User: The target is a LysM domain-containing protein from Micrococcales, possibly just one domain of it.

Target: MHPPAPVARLVTGPSAPASTEVVVHRGDSLWTIARRDLGPGATDTEVAAAWPHWYAANRDVIGPDPDLLRPGQRLRAPVGAHP

Starting minibinder: MSEEERRRIRRAVEEIIDAAIEILRKNGIEARLKSEEDRELAGGPVSLYIVKLELPDGSELELFIPYIKEGDKWVLVATLFTPKGLEVEIEREI

The predicted pose of the binder on its target:
């Protein structure tokens, strides 16, 4: 059996920290926040790739469980211009 | 999801873990597999593996591997962050 070679890329750190803040509302998750940031045309694959960056940028606020968001938390977006 | 698909995903996850450890080693970071957990992400229609790697100083790195059915293929997109600011990203289709 000859599976195709895996596609791997090394990405050195993001080019800039996020400057946009998002306030967590009831019912929000990192998934829904990432999807909203990407826009209505985002695929599930695109959202899946984006949400870990949201968690990494906000690990100190969110804590060790990425599913435990509290309404009112302010999260920094992982991408975008930073003045 | 079929048993065969589940087995293919698990194999791809193991290959991704090995690749991530090798990338870390080449960048001066010695890491070994500590644990892995397959769970559903809240609010989303996806599952992911959350993988913990242990460093020699006893600290941990987290490797996140969402896996998503895209048409007739599965796509795995792994992301790992290190304290030195190194980001590891690995994408695999199966």
């Amino acid at each position: 059996m000859h599976p195709p070679a895996p596609v791997a890329r090394l990405v050195t750190g993001p080019s800039a920290p996020a400057s946009t803040e998002v306030v967590v509302h009831r019912g929000d998750s990192l998934w829904t926040i990432a999807r909203r940031d990407l826009g209505p045309g985002a695929t599930d694959t695109e959202v899946a790739a984006a949400w870990p960056h949201w968690y990494a940028a906000n690990r100190d606020v969110i804590g060790p469980d990425p599913d435990l968001l509290r309404p009112g938390q302010r999260l920094r977006a992982p991408v975008g211009a930073h003045p | 999801m079929s048993e065969e698909e589940r087995r293919r995903i698990r194999r791809a996850v193991e290959e991704i873990i090995d690749a991530a450890i090798e990338i870390l080693r080449k960048n001066g970071i010695e890491a070994r597999l500590k644990s892995e957990e397959d769970r559903e992400l809240a609010g989303g229609p996806v599952s992911l593996y959350i993988v913990k790697l242990e460093l020699p100083d006893g600290s941990e790195l987290e490797l996140f591997i969402p896996y998503i059915k895209e048409g007739d293929k599965w796509v795995l997109v792994a992301t790992l962050f290190t304290p030195k600011g190194l980001e590891v990203e690995i994408e695999r289709e199966i």

What site does the binder cover?

Expert: It covers a largely helical face bearing the target's Trp31, Ala48, Ala49, Trp51, Pro52 and Tyr55, bordered by the charged Arg59, Asp65 and Asp67. The binder's fifth strand also pairs with the target's N-terminal segment. All structures and binding outcomes here are computed estimates, untested by experiment.

User: Does the V77L/E87Q variant hold onto the target as well as before?

Expert: Yes, and it is predicted to hold better, becoming the running best. On the binder's fourth strand, Leu77 reaches target Ala48 as well as Ala49, plausibly filling space over these small residues. On the fifth, Gln87 gives up glutamate's hydrogen bond to target His53, but keeps its backbone bond to Val11 and now rests against it. Either substitution could be responsible.

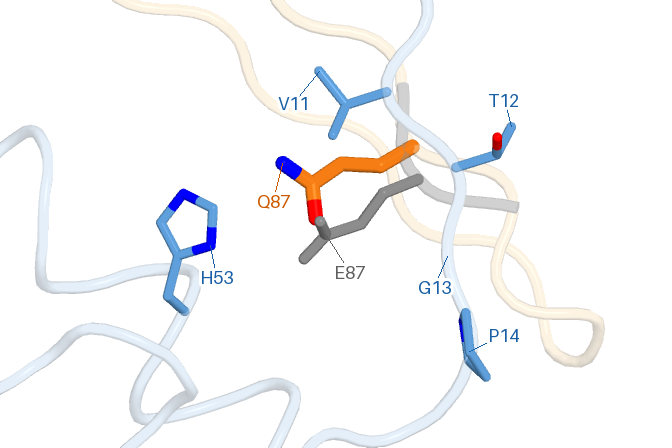
E87Q, with the old side chain gray, the new one orange, and target Val11, Thr12, Gly13, Pro14 and His53 blue. These views use one predicted model apiece and draw its polar contacts as dashes; only those that persist from model to model count as bonds in the text.

User: Is binding preserved in the E15H/G85L variant?

Expert: No, predicted binding is greatly reduced, and no reliable bound arrangement emerges. Binder Glu15, in the first helix, has no consistent target contact, while fifth-strand Gly85 grazes target Val11 to Gly13. Leucine might crowd that spot or strain the backbone, though its effect isn't isolated.

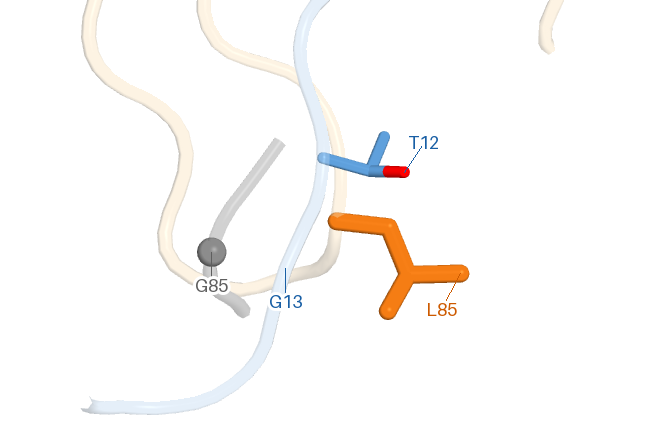
G85L laid onto the earlier design's pose, beside target Thr12 and Gly13.

User: Does L41F/I68T/E89T strengthen binding?

Expert: No, modelled binding gets weaker. In the binder's loop, Phe41 keeps leucine's contacts with target Trp31 and Trp51 and adds Asp67. However, third-strand Thr68 loses the packing against target Asp44, and fifth-strand Thr89 loses both the backbone bond and salt bridge to target Arg9. Those losses may well explain the decline.

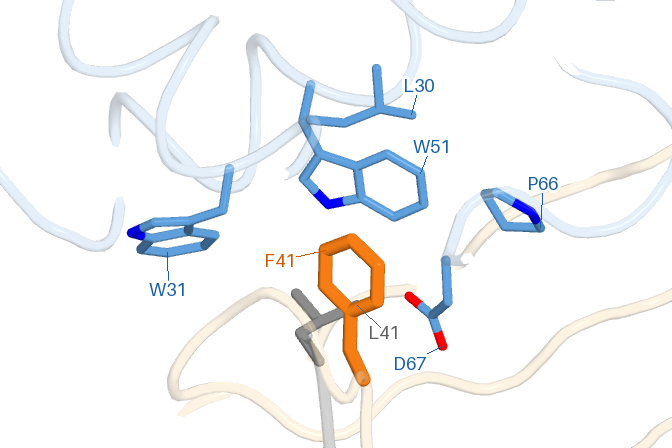
L41F among target Leu30, Trp31, Trp51, Pro66 and Asp67.

User: Would P45L/L48D be a stronger or weaker candidate?

Expert: Weaker, by prediction. The binder's loop Pro45 lies against target Trp31, and its second-strand Leu48 against Trp51; both replacements merely brush those rings. Binder Arg39 also loses its salt bridge to target Asp67. A short, charged aspartate is probably a poor partner for tryptophan's broad, nonpolar face.

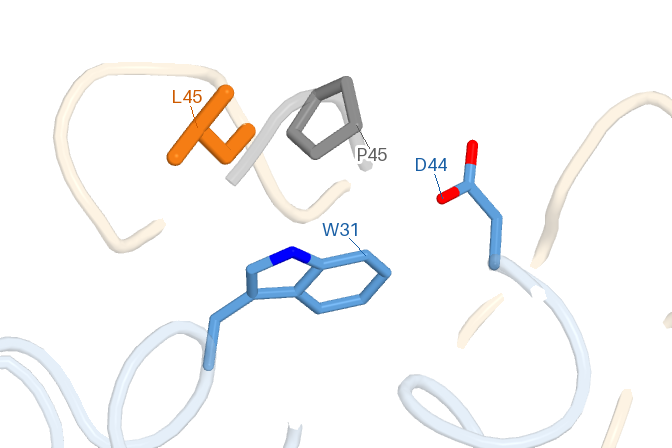
P45L beside target Trp31 and Asp44.

User: Does E40D/A42L hold on as well as the running best?

Expert: Yes, about as well in the model, though it isn't carried forward. First-strand position 40 only skims target Asp67 with either acid. In the binder's loop, Leu42 keeps alanine's hydrogen bonds to target Ser29 and Asp67. These use the backbone, which may explain why the side chain matters little.

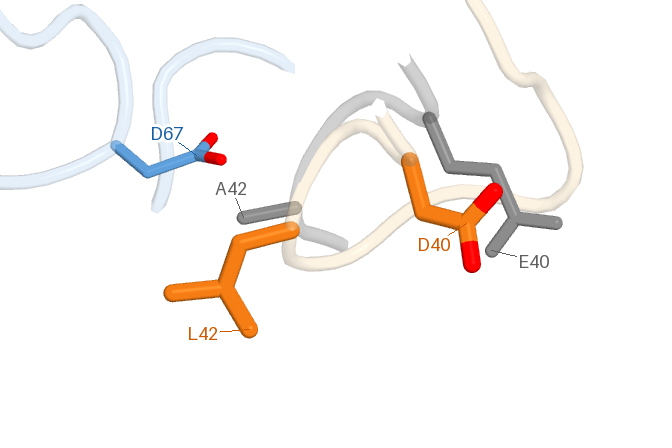
A42L and E40D near target Asp67.

User: Is binding preserved with E70A/L77K?

Expert: No, it is predicted to be reduced. On the binder's third strand, Ala70 cannot make glutamate's hydrogen bond to target Thr45. Binder Lys77 touches target Thr45 and Ala49 but leaves Ala48, putting a charge where leucine covers two methyl groups. Both changes could hurt.

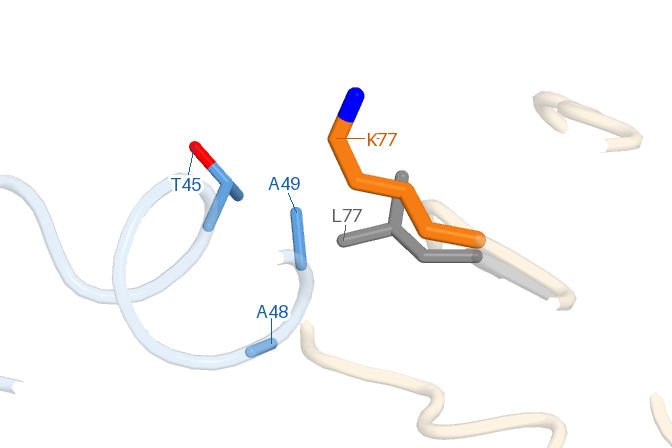
L77K beside target Thr45, Ala48 and Ala49.

User: Does F64D/T79S strengthen binding?

Expert: No, computed binding is far weaker, and the binder cannot be placed with confidence. Its third-strand Phe64 normally covers target Trp51, Pro52 and Tyr55, while fourth-strand Thr79 meets Pro52. Swapping an aromatic ring for a charge, while removing a nearby methyl group, likely dismantles this hydrophobic patch.

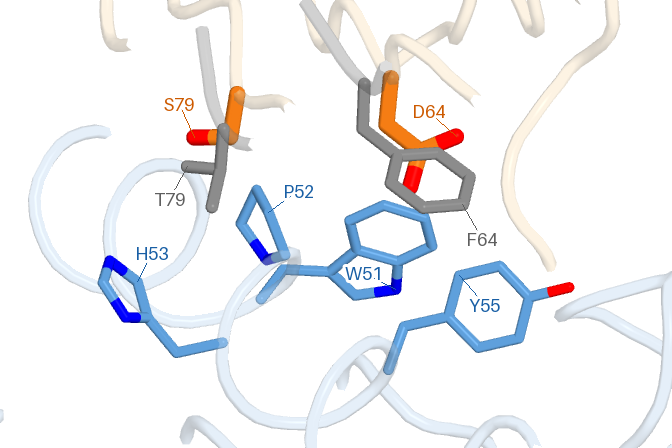
F64D and T79S with target Trp51, Pro52, His53 and Tyr55.

User: Would N27V/F81Y be a stronger or weaker candidate?

Expert: Weaker, the prediction suggests. First-helix Val27 loses a faint contact with target Leu10. Fourth-strand Tyr81 hydrogen-bonds to target His53 and still meets Ala56, but loses phenylalanine's contact with Pro52. Binder Thr79 and Phe64 also come away from target Pro52 and Trp51, respectively. The new bond apparently fails to repay the disturbed packing.

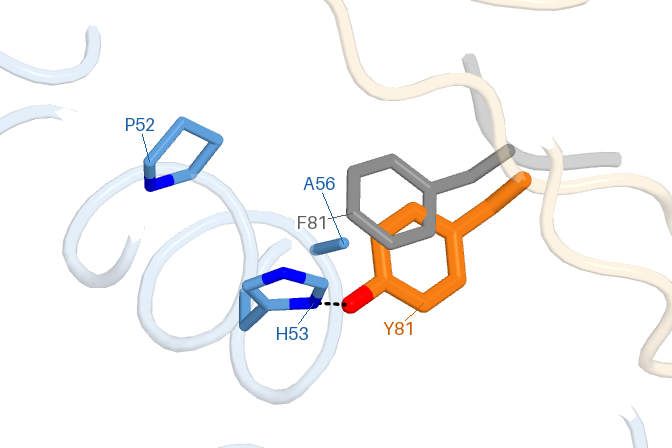
F81Y beside target Pro52, His53 and Ala56.

User: Does I23T/P45L still hold on as well?

Expert: Yes, predicted binding is about equal, and the running best stays. First-helix position 23 remains marginal near target Ala8, and binder Leu45 covers target Trp31 as proline does. Binder Arg39 again loses its bridge to target Asp67, here without evident cost. This points to L48D as the likelier problem in P45L/L48D.

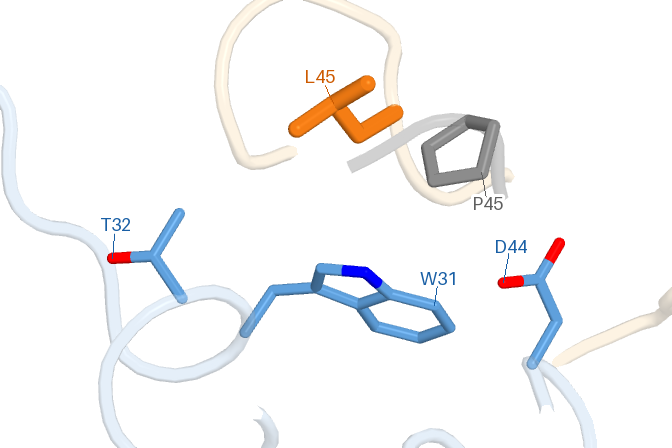
P45L with target Trp31, Thr32 and Asp44.

User: Is binding preserved in the G43L/V88A/E91F variant?

Expert: No, modelled binding is reduced. All three binder positions go from glancing to definite contact: loop Leu43 bonds through its backbone to target Ser29, while fifth-strand Ala88 meets target Leu10 and Phe91 pairs with Val7. But binder Leu41 leaves target Trp51, and binder Ala42 loses its Ser29 bond and Asp67 packing. Replacing the flexible glycine may reshape the loop unfavorably.

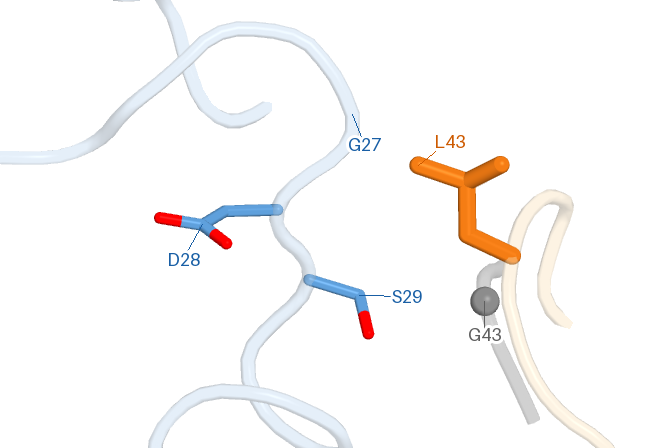
G43L near target Gly27, Asp28 and Ser29.

User: Does I23L/L41Y strengthen binding?

Expert: No, binding is expected to weaken. Binder Leu23 loses faint contacts with target Ala8 and Leu10. Binder Tyr41 keeps target Trp51 and hydrogen-bonds to the backbone of target Leu30 and Pro66, but leaves Trp31. Its neighbor Ala42 loses the bond to target Ser29, which passes to binder Gly43. Accommodating the hydroxyl may cost more than its bonds return.

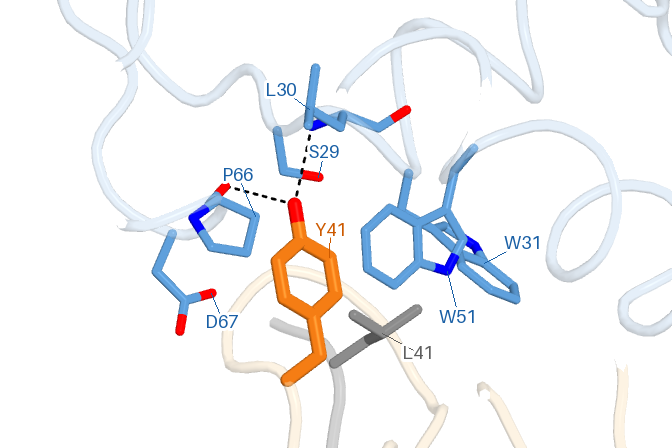
L41Y among target Ser29, Leu30, Trp31, Trp51, Pro66 and Asp67.

User: Would L41Y/E91M be a stronger or weaker candidate?

Expert: Weaker, according to the model. Binder Tyr41 again bonds to target Leu30 and leaves Trp31, and binder Thr79 loses target Pro52. On the fifth strand, Met91 gains a backbone bond to target Val7, which glutamate hardly reaches. Two declines sharing tyrosine cast suspicion on it, although neither tests it alone.

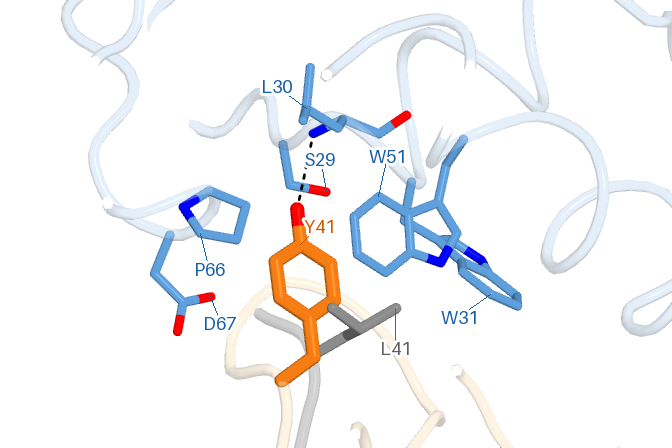
L41Y with target Leu30, Trp31, Trp51, Pro66 and Asp67.

User: Does L41K/E62Q/F81Y hold on as well as before?

Expert: No, it is predicted to hold far less well, with no dependable placement on the target. Binder Lys41 brings a charge to where leucine covers target Trp31 and Trp51. Third-strand Gln62 lacks the charge for glutamate's salt bridge to target Arg59, and binder Tyr81 adds a hydroxyl near target Pro52, His53 and Ala56. The penalties may accumulate.

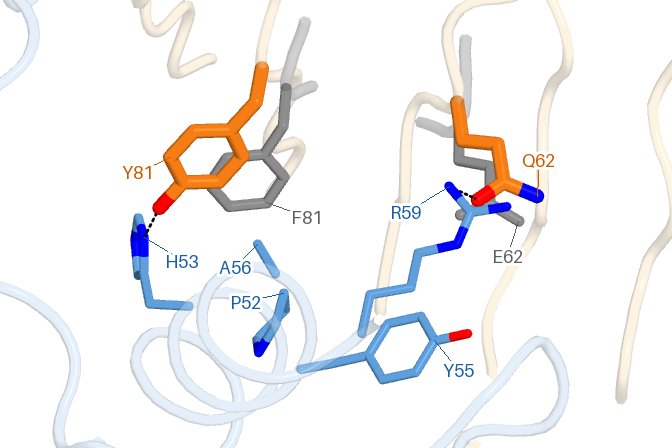
F81Y and E62Q with target Pro52, His53, Tyr55, Ala56 and Arg59.

User: Is binding preserved with E89D/I90L/R92Y?

Expert: No, computed binding falls. On the binder's fifth strand, Leu90 and Tyr92 retain the contacts with target Ala8 and Pro6. Binder Asp89 keeps the backbone bond to target Arg9 but loses the packing and salt bridge, perhaps because aspartate is one carbon shorter. Binder Glu62 also loses its bridge to target Arg59.

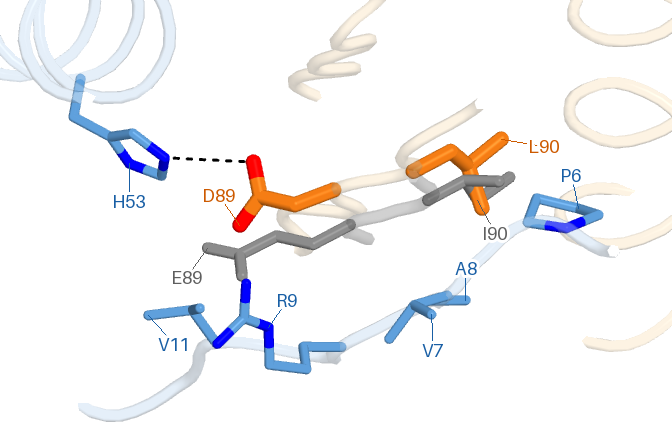
E89D and I90L near target Pro6, Val7, Ala8, Arg9, Val11 and His53.

User: Does L41F/G44M/V88I strengthen binding?

Expert: Yes, it strengthens predicted binding and becomes the running best. Where the binder's loop Gly44 only grazes target Trp31, Met44 nestles among target Leu30, Trp31, Trp51 and Pro66, with a backbone bond to Asp67. Binder Phe41 keeps target Trp51 and trades Trp31 for Pro66 and Asp67, while the binder's Val46 and its own Pro66 also reach Trp51. Binder Ile88 stays peripheral. Flexible methionine filling a hydrophobic pocket is a plausible explanation, but no variant isolates it.

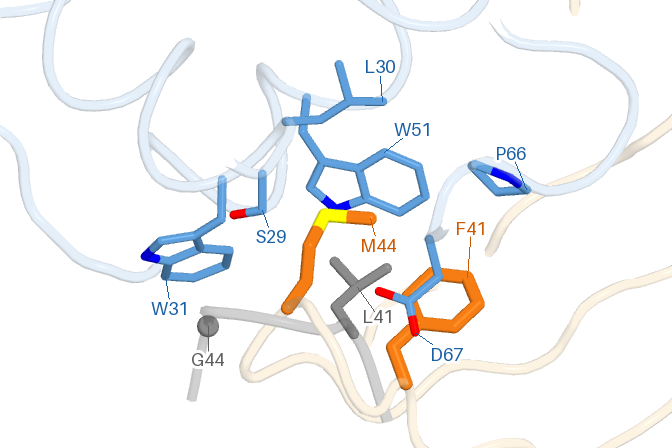
G44M and L41F among target Ser29, Leu30, Trp31, Trp51, Pro66 and Asp67.

User: Would F64L/P66N/Q87N be a stronger or weaker candidate?

Expert: Weaker, as modelled. Binder Leu64 keeps target Tyr55 but no longer reaches Trp51. Third-strand Asn66 still touches target Trp51 and adds hydrogen bonds to it and Ala48, while the shorter binder Asn87 loses packing against target Val11 and His53. Binder Met44 also loses its bond to target Asp67. The new polar bonds seem insufficient compensation.

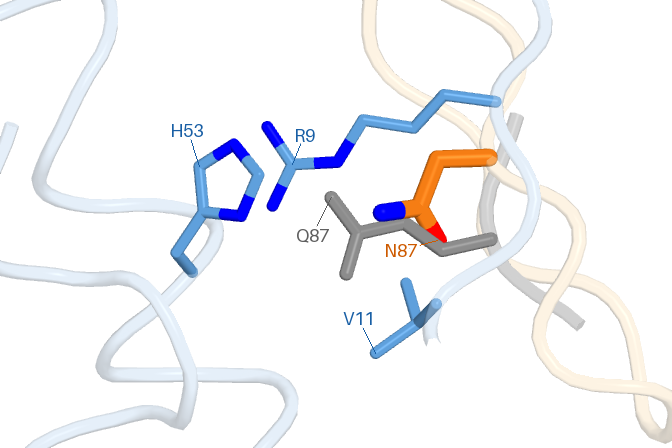
Q87N beside target Arg9, Val11 and His53.

User: Does A42K/E91T still hold onto the target as well?

Expert: Yes, and better still by prediction, so it becomes the running best. Binder Lys42 keeps alanine's backbone bond to target Asp67, and binder Thr91 stays peripheral, skimming target Pro4 instead of Ala5 and Pro6. Binder Arg92 gains contact with target Pro3. Lysine may complement the nearby acidic residues, but the contacts don't clearly explain the gain.

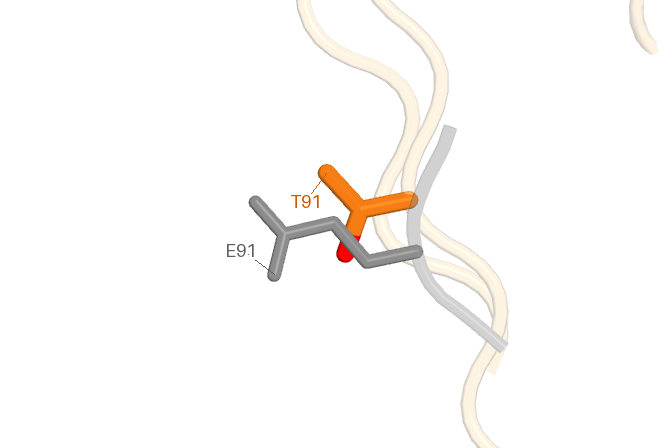
E91T, with no target residue close enough to be drawn.

User: Which design comes out best overall?

Expert: The one carrying L41F/A42K/G44M/V77L/E87Q/V88I/E91T. It is predicted to bind far better than the starting design, with a confidently modelled interface.

Final design: MSEEERRRIRRAVEEIIDAAIEILRKNGIEARLKSEEDREFKGMPVSLYIVKLELPDGSELELFIPYIKEGDKWVLLATLFTPKGLQIEITREI

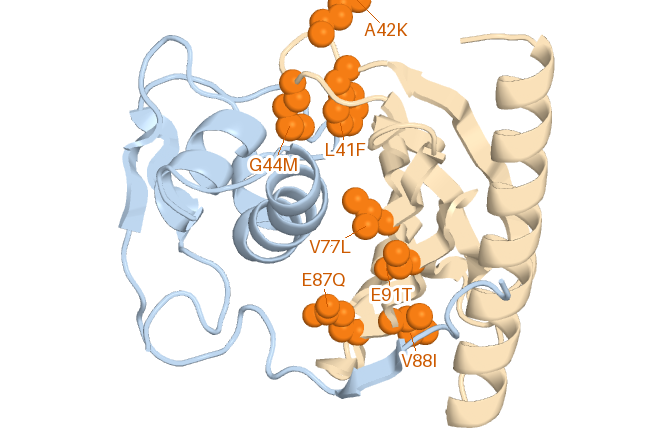
The whole final complex, with the target pale blue, the binder pale orange, and side chains that differ from the start as orange spheres.

User: What does this target want from a binder?

Expert: The predictions favor hydrophobic coverage around target Trp31 and Trp51, supplied by the binder's Phe41, Met44, Val46 and Leu48. Along the target's helix, they favor phenylalanine at binder positions 64 and 81, Thr79 against target Pro52, and Leu77 over target Ala48 and Ala49.

At the rim, they favor glutamates at binder positions 62 and 89, reaching target Arg59 and Arg9. The fifth strand pairs through the backbones of binder Gly85, Gln87 and Glu89 with target Val11, Arg9 and Val7. That register is two residues away from the starting one, so the exact alignment deserves caution. Binder position 42 bonds through its backbone and tolerates alanine, leucine or lysine.

The predictions argue against charges at binder positions 41, 48, 64 and 77, tyrosine at 41 or 81, leucine replacing Gly43 or Gly85, and shorter side chains at 89. Because the substitutions come in groups, these preferences are inferences, but extra hydrogen bonds repeatedly fail to make up for lost nonpolar packing.